Recognition of lactoylglutathione lyase by a nanobody

Target, lactoylglutathione lyase: MKPFLEHLNMTSTDVDETVRFLMTAMPEFSIRGAGGGEKAQRWVHVGTDDSYLCIEDRGATERGPHRPYVHPGMNHMGFVVSDSAALAKRMQEAGYKQGAKYLDHPHRHRYYFFDHDGNEYEFVEYFSEDPSEKNKYES

Starting nanobody: QLQLVESGGGLVQAGGSMRLSCAASRNIIDMQVGWHRQAPGKQRELVAKIFFQAPYYADSVKGRFTISRDNTKNTVYLQMNSLKVEDTAVYYCAAYDMRSGELYWGQGTQVTVSS

Predicted complex (target, then binder):
């Protein structure tokens, strides 16, 4: 078995809203599990059978001082999707903040959105199964 | 602690339509809710699910089935159009409460599609 990214664990100021963001963008995702609650650290796993995000409540009410693209750490997360235009429409209608949009690459389209905590997500749709076309970096 | 009661099943001719209902005993707005089905001799399979306003459909039913919800009635619906004999199964309502981690199932309702 080749290594793959099985999960990412993150803190959210509102676990329900983070889950809503993810499921609005990617309805193919499911809530795989959840636990904790009133007097314990609450957590929710959202994803597929093979990979997921773990969204935790640690009592935070605001984002910390980390600035993406400035401080060391995560800048954005990327997901492969099958219909990026429909995704973008759902996210816009739900009122999510849209970031960059790149539609000029011959083999892929990319859309970016922010969740309520300011985390940036990239959604990429590929139009080729050929790795030499999918992974082409030139514009 | 959550009860789900399915209704609306029965006998229908191929090409016909049917609407299933799943009445919940309390508010399910924050839950992942959906419909699964099990045909004779087969494993239970996901048919459709919805979380808030984000529906998802299995490939076998896309374009024919529509899931919706009425939060004022704590009810989830499955509108089934262009029914095929292959859709014959017991249909189960399910709700996953992401606050408690509990998965709830209804008792099922039979849908039989005759040729």
């Amino acid at each position: 078995m080749k290594p793959f990214l099985e999960h990412l664990n993150m803190t959210s100021t509102d676990v329900d809203e983070t889950v809503r963001f993810l499921m609005t963008a990617m309805p193919e995702f499911s809530i795989r599990g959840a636990g904790g609650g009133e007097k314990a650290q609450r957590w929710v796993h959202v994803g597929t059978d093979d990979s997921y995000l773990c969204i935790e409540d640690r009592g935070a009410t605001e984002r910390g001082p980390h600035r993406p693209y400035v401080h060391p750490g995560m800048n954005h997360m990327g997901f492969v999707v099958s219909d990026s235009a429909a995704l973008a429409k759902r996210m816009q209608e739900a009122g999510y903040k849209q970031g960059a949009k790149y539609l000029d690459h011959p083999h892929r389209h990319r859309y970016y959105f922010f969740d309520h905590d300011g985390n940036e997500y990239e959604f990429v749709e590929y139009f080729s199964e050929d790795p030499s076309e999918k992974n082409k970096y030139e514009s | 602690q959550l009860q789900l009661v399915e209704s609306g099943g029965g006998l229908v001719q191929a090409g016909g339509s049917m609407r299933l209902s799943c009445a919940a005993s309390r508010n399910i707005i924050d839950m992942q809710v959906g419909w699964h089905r099990q045909a004779p001799g087969k494993q239970r399979e996901l048919v459709a699910k919805i979380f808030f306003q984000a529906p998802y459909y299995a490939d076998s039913v896309k374009g024919r089935f529509t899931i919706s919800r009425d939060n004022t009635k704590n009810t989830v619906y499955l509108q089934m159009n262009s029914l095929k004999v292959e859709d014959t199964a017991v249909y189960y309502c399910a709700a996953y409460d992401m606050r408690s981690g509990e998965l709830y199932w209804g008792q099922g309702t039979q849908v039989t599609v005759s040729s």

The site combines helical target residues, including D16, V19, R20, M23 and T24, with a loop from P27 to I31, the strand residues G33 to G35, and nearby R42 and V44. It offers hydrophobic side chains, charged groups and backbone available for hydrogen bonding. Below, residues belong to the nanobody unless marked as the target's, and numbering is sequential along each chain rather than by an antibody scheme.

In the starting design, Q32 of CDR1 lies against target S30 and I31, hydrogen bonding to the latter's backbone. In CDR2, K49 bonds to the target loop's backbone, while F51, F52 and Y56 supply aromatic packing. CDR3 contributes Y96, M98 and R99. Every structure and outcome here reflects a computer prediction, not a laboratory measurement. Each trial modifies the reference, the best design so far, and is compared with it.

1. After F51Y and Y56H, the predicted affinity is much lower. In the reference, F51 rests on target V19, R20, M23 and I31, and Y56 on target P27 and E28. The variant cannot be placed reliably. A hydroxyl may be costly in the largely hydrophobic surroundings of position 51, but the smaller ring at 56 could also matter.

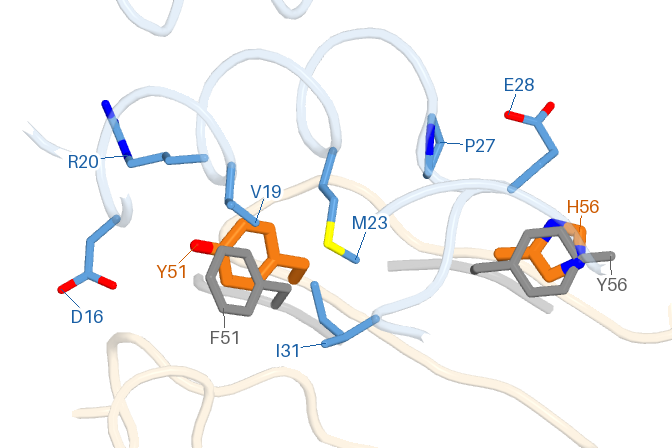
F51Y and Y56H near target V19, M23, P27, E28 and I31, with old side chains gray, new ones orange and target residues blue. Only one of the repeated predictions is pictured each time, with dashes for its possible hydrogen bonds; the discussion ignores those that don't recur across predictions.

2. Predicted binding strength for the Y56R, M98D variant is far below that of the reference. M98 originally touches target D16, V19 and I31, and no dependable pose emerges after the replacements. Aspartate would put a negative charge beside an acid and hydrophobic groups, a plausible penalty that cannot be separated from losing the Y56 ring.

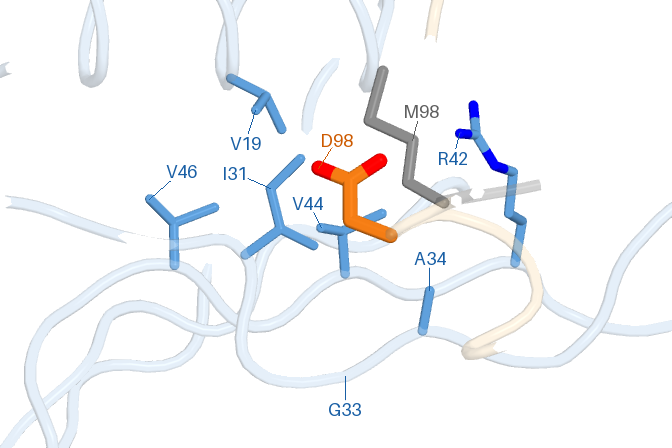
M98D, laid onto the earlier design's pose, near target V19, I31, R42 and V44.

3. According to the prediction, the F51Y, R99T variant binds much worse than the reference. Its position on the target is uncertain. Threonine would relieve the closeness of R99 to the like charge of target R42, but would forfeit the salt bridge to target D16. The hydroxyl at 51 may again contribute.

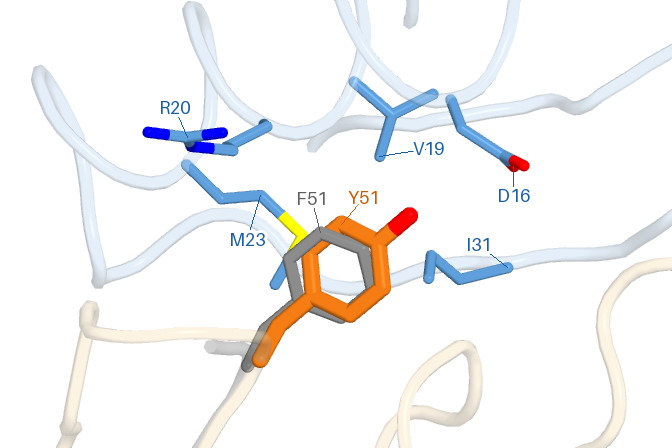
F51Y among target D16, V19, R20, M23 and I31.

4. With Q32E and F51Y introduced, the computed affinity falls sharply. No trustworthy contacts can be assigned to the variant. Charged glutamate resembles glutamine in shape but cannot donate a hydrogen bond, which may compromise the link to the backbone of target I31. F51Y remains an alternative cause.

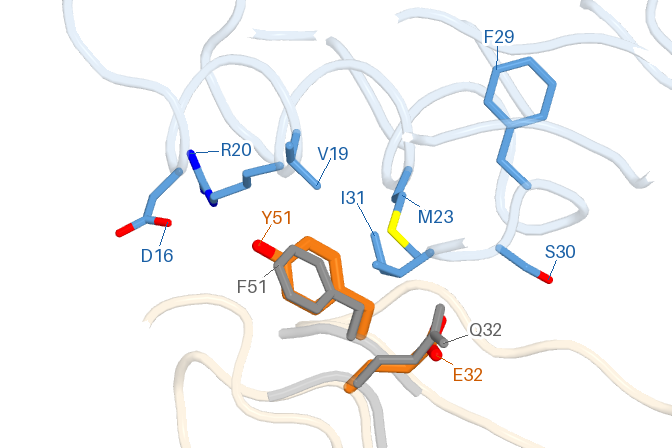
Q32E and F51Y near target V19, M23, S30 and I31.

5. After Q32Y and F51Y, the expected affinity is much lower. A bulky ring replaces the amide beside the target loop, and the complex has no settled geometry. All the F51Y variants so far fare badly, which suggests that the hydroxyl is unwelcome, although none tests it alone.

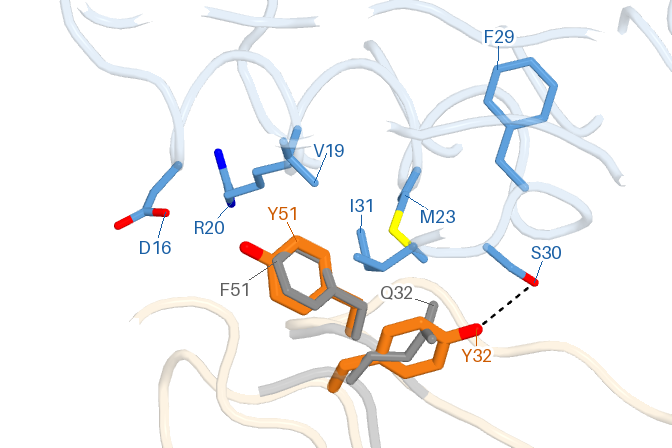
Q32Y and F51Y beside target M23, F29, S30 and I31.

6. Modelled binding strength for the A54N variant is higher than for the reference. Alanine, in CDR2, only grazes target M23 and T24. Asparagine reaches farther, hydrogen bonding to target T24 and packing against target T24 and P27. A small polar side chain thus appears to make use of a previously neglected partner. This variant becomes the reference.

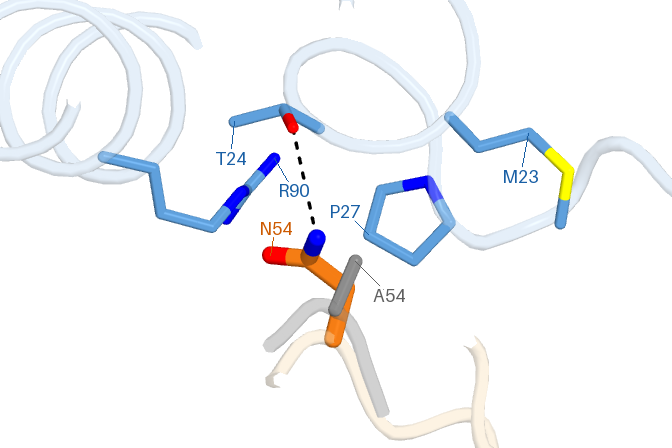
A54N near target M23, T24, P27 and R90.

7. According to the prediction, the M98Y, G101S variant binds far better than the reference. Tyrosine keeps methionine's contacts with target V19 and I31, extends to target V44 and hydrogen bonds to target D16. Serine bonds to the backbone of target A34, which glycine scarcely reaches. Meanwhile, K49 trades its bond to the backbone of target P27 for one to target S30. Either CDR3 replacement could underlie the gain, and both are carried forward with N54.

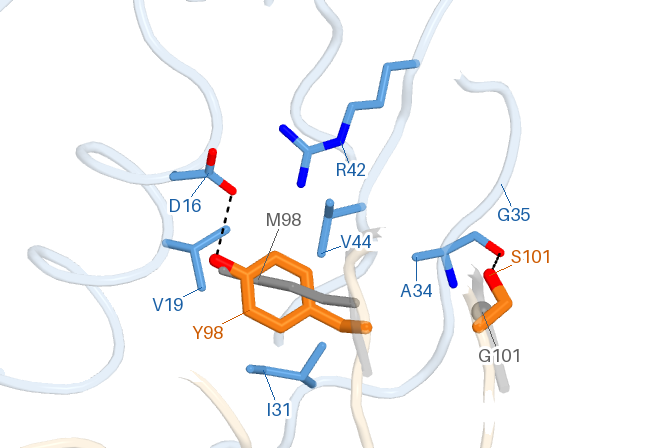
M98Y and G101S near target D16, V19, I31, A34 and V44.

8. With Y96F and S101G introduced, the predicted affinity drops steeply. F96 still lies on target I31 and G33 and also touches target A34, but each replacement removes a hydroxyl and its bond to that alanine's backbone. N54 also loses its packing on target T24. Ring contact apparently cannot make up for these bonds, though their individual worth is unresolved.

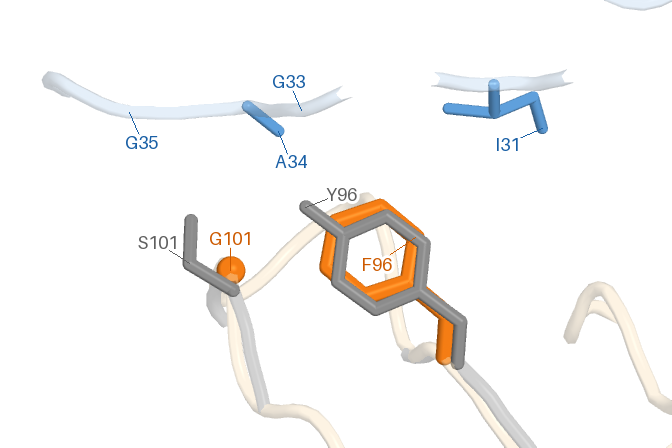
Y96F and S101G beside target I31, G33, A34 and G35.

9. After N54I and R99Y, the computed affinity is far lower. The prediction offers no reliable arrangement of the partners. Isoleucine cannot reproduce asparagine's hydrogen bond to target T24, and tyrosine cannot form a salt bridge with target D16, so either lost polar pairing may be responsible.

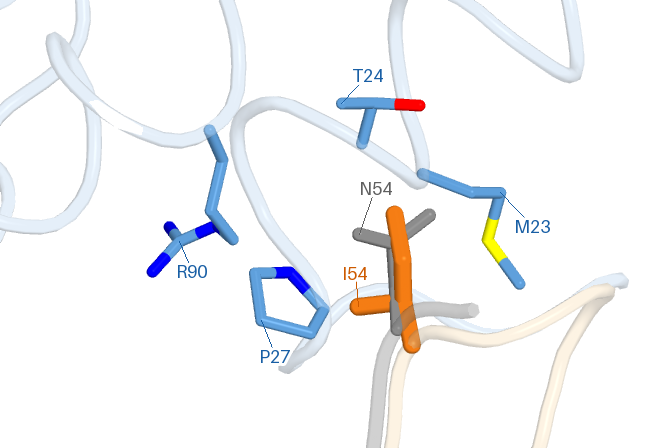
N54I near target M23, T24, P27 and R90.

10. Predicted binding strength for the Q32F variant is much lower than for the reference. Phenylalanine packs against target M23 and I31 but gives up the bond to the latter's backbone. The disturbance spreads: F51 loses target I31, and Y96 loses both its contact with target G33 and its bond to target A34. The ring probably displaces neighbors that serve the site better.

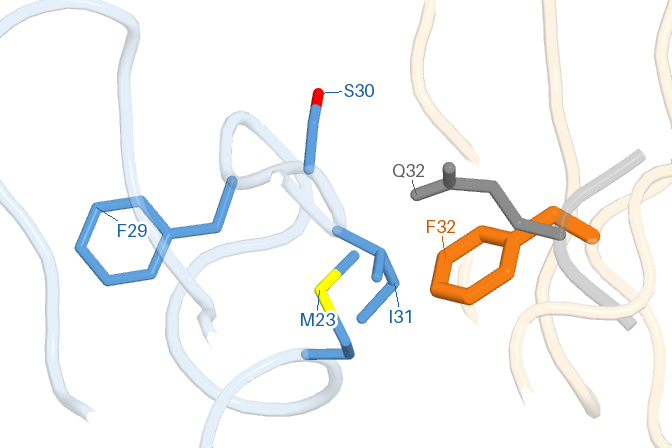
Q32F beside target M23, F29, S30 and I31.

11. According to the prediction, the F52G, Y98F variant binds far worse than the reference. How it would dock is unclear. Glycine removes the ring lying on target R20 and may loosen CDR2, while phenylalanine lacks the hydroxyl that bonds to target D16. The decline cannot be assigned to either alone.

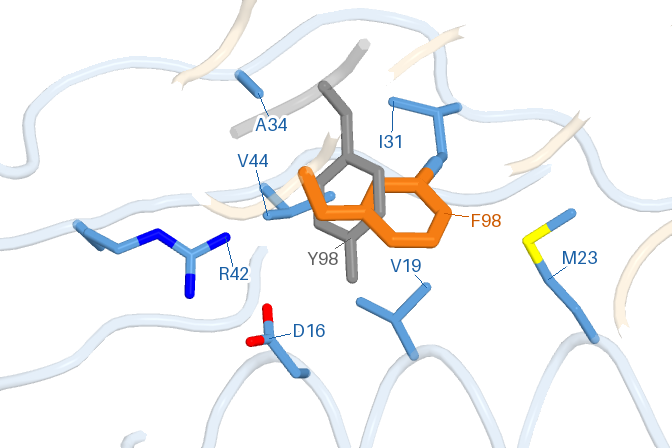
Y98F among target D16, V19, I31, R42 and V44.

12. With Y96V introduced, the expected affinity falls greatly. Y96 spans target I31 and G33 and bonds to the backbone of target A34, whereas the valine variant finds no convincing pose. This single replacement shows that the position matters, probably because a short, branched side chain supplies neither the reach nor the hydroxyl.

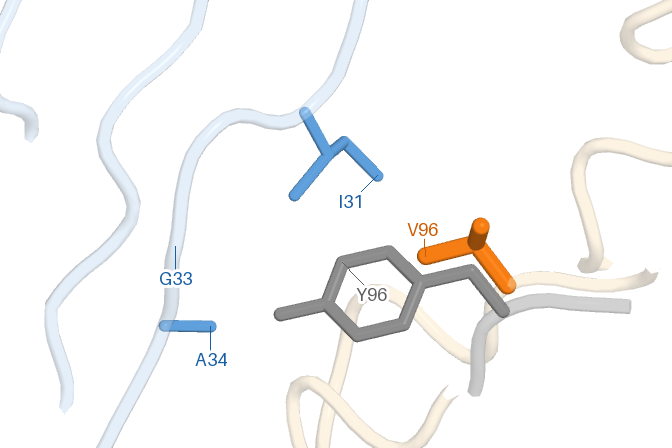
Y96V beside target I31, G33 and A34.

13. After Y98G, the modelled affinity is much lower. Glycine has no side chain to cover target V19, I31 and V44 or to bond to target D16, and the binding mode becomes uncertain. This hydrophobic patch appears to need a substantial occupant.

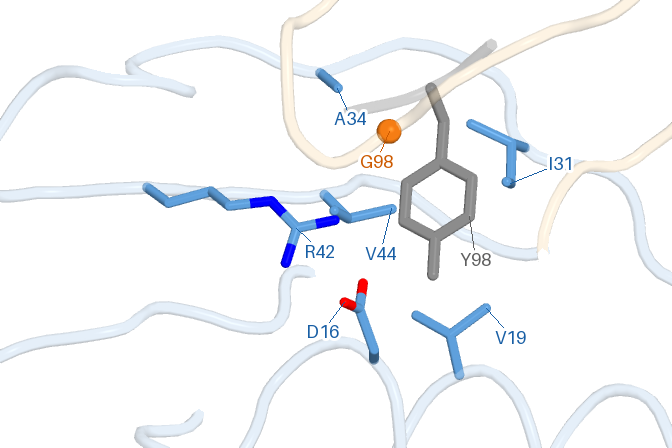
Y98G near target D16, V19, I31 and V44.

14. Predicted binding strength for the F52Y, Y98M variant is about level with the reference, which is retained. Y52 rests on target R20 as F52 does. Methionine touches target D16, V19, I31 and V44 without tyrosine's hydrogen bond, and K49 switches from target S30 back to the backbone of target P27. Filling the patch may therefore matter more than bonding to the acid, unless Y52 offsets a loss.

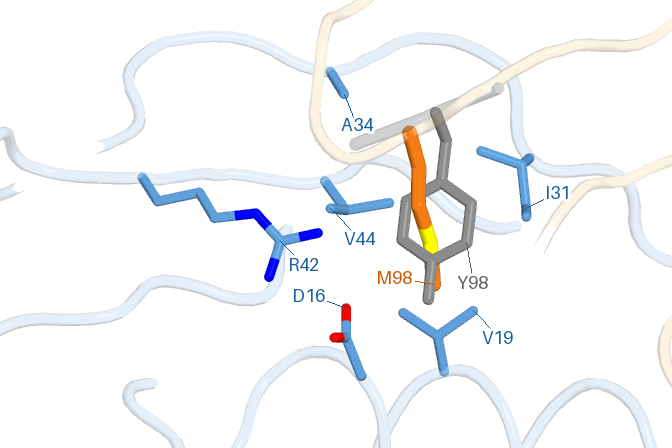
Y98M near target D16, V19, I31 and V44.

15. According to the prediction, the F52Y, Q53D variant binds better than the reference. The contacts do not explain why: either ring at 52 lies on target R20, and neither residue at 53 touches the target consistently. Longer-range attraction between D53 and target R20 is conceivable but speculative. Both replacements enter the reference.

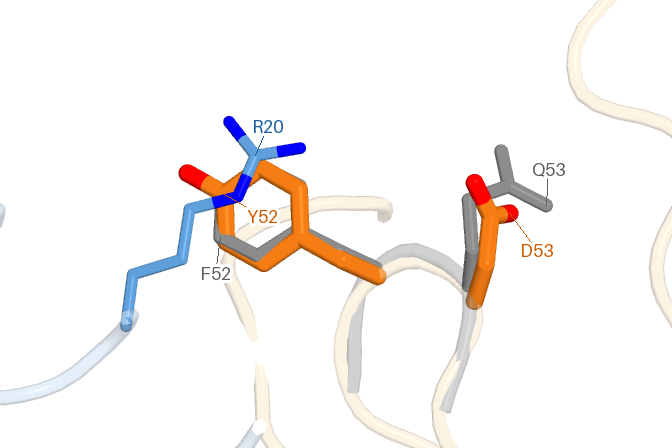
F52Y and Q53D with target R20.

16. With Y96T and Y98V introduced, the computed affinity falls sharply. T96 merely brushes target I31, V98 packs against that residue alone, and the tyrosines' bonds to target A34 and D16 disappear. Q32 shifts from target I31 to target M23 and the F29 backbone, while F51 loses target V19. The shorter side chains seem unable to hold the surrounding interface in register.

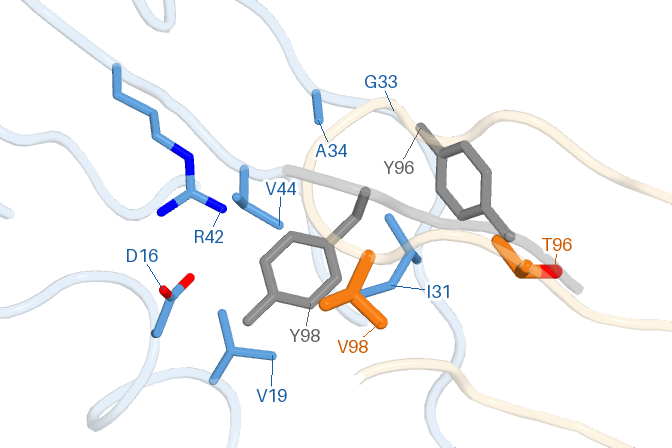
Y96T and Y98V near target D16, V19, I31, A34 and V44.

17. After F51W and Y96F, the predicted affinity is far lower. Tryptophan keeps target V19, M23 and I31 but loses target R20. F96 preserves the ring's packing without the bond to target A34, and N54 separates from target T24. The larger ring may shift CDR2, although the missing hydroxyl could equally explain the result.

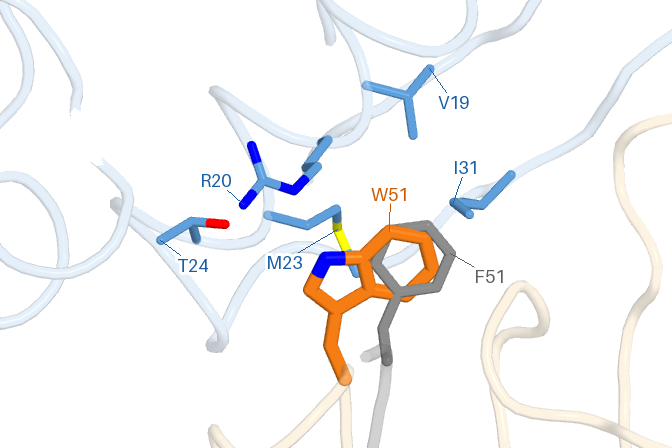
F51W among target V19, R20, M23, T24 and I31.

The highest-ranked design is that of trial 15. It differs from the start by F52Y, Q53D, A54N, M98Y and G101S, has a confidently modelled interface, and is predicted to bind far better.

Final nanobody: QLQLVESGGGLVQAGGSMRLSCAASRNIIDMQVGWHRQAPGKQRELVAKIFYDNPYYADSVKGRFTISRDNTKNTVYLQMNSLKVEDTAVYYCAAYDYRSSELYWGQGTQVTVSS

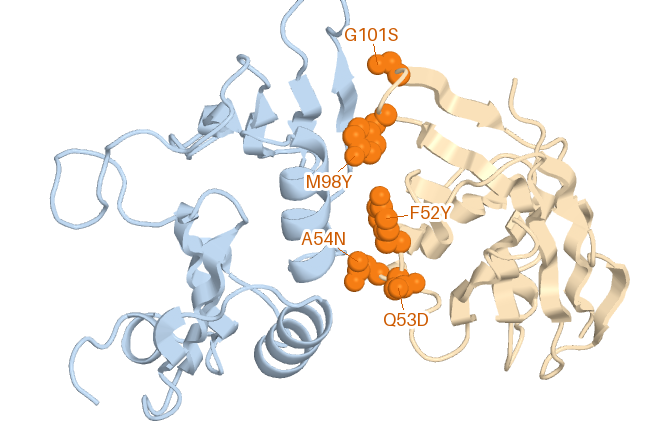
The whole final complex, with the target pale blue, the nanobody pale orange and side chains that differ from the start as orange spheres.

For this target, the predictions favor hydrophobic coverage of target V19, M23, I31 and V44, bordered by polar contacts. The center is carried by phenylalanine at 51, tyrosine at 96 and a large side chain at 98, where tyrosine serves and methionine is tolerated alongside Y52. Q32, K49, Y96 and S101 hydrogen bond to the target backbone. Around them, the favored design pairs N54 with target T24 and R99 with target D16, and lays aromatic rings at 52 and 56 on target R20 and on target P27 and E28, respectively. D53 is favored together with Y52, without a clear structural reason.

The predictions most directly disfavor phenylalanine at 32 and small side chains at 96 or 98. Combined replacements also argue, less conclusively, against a hydroxyl or extra bulk at 51, an acid at 98, giving up the aromatic side chains at 52 and 56, and removing the polar groups that anchor positions 54, 96, 99 and 101.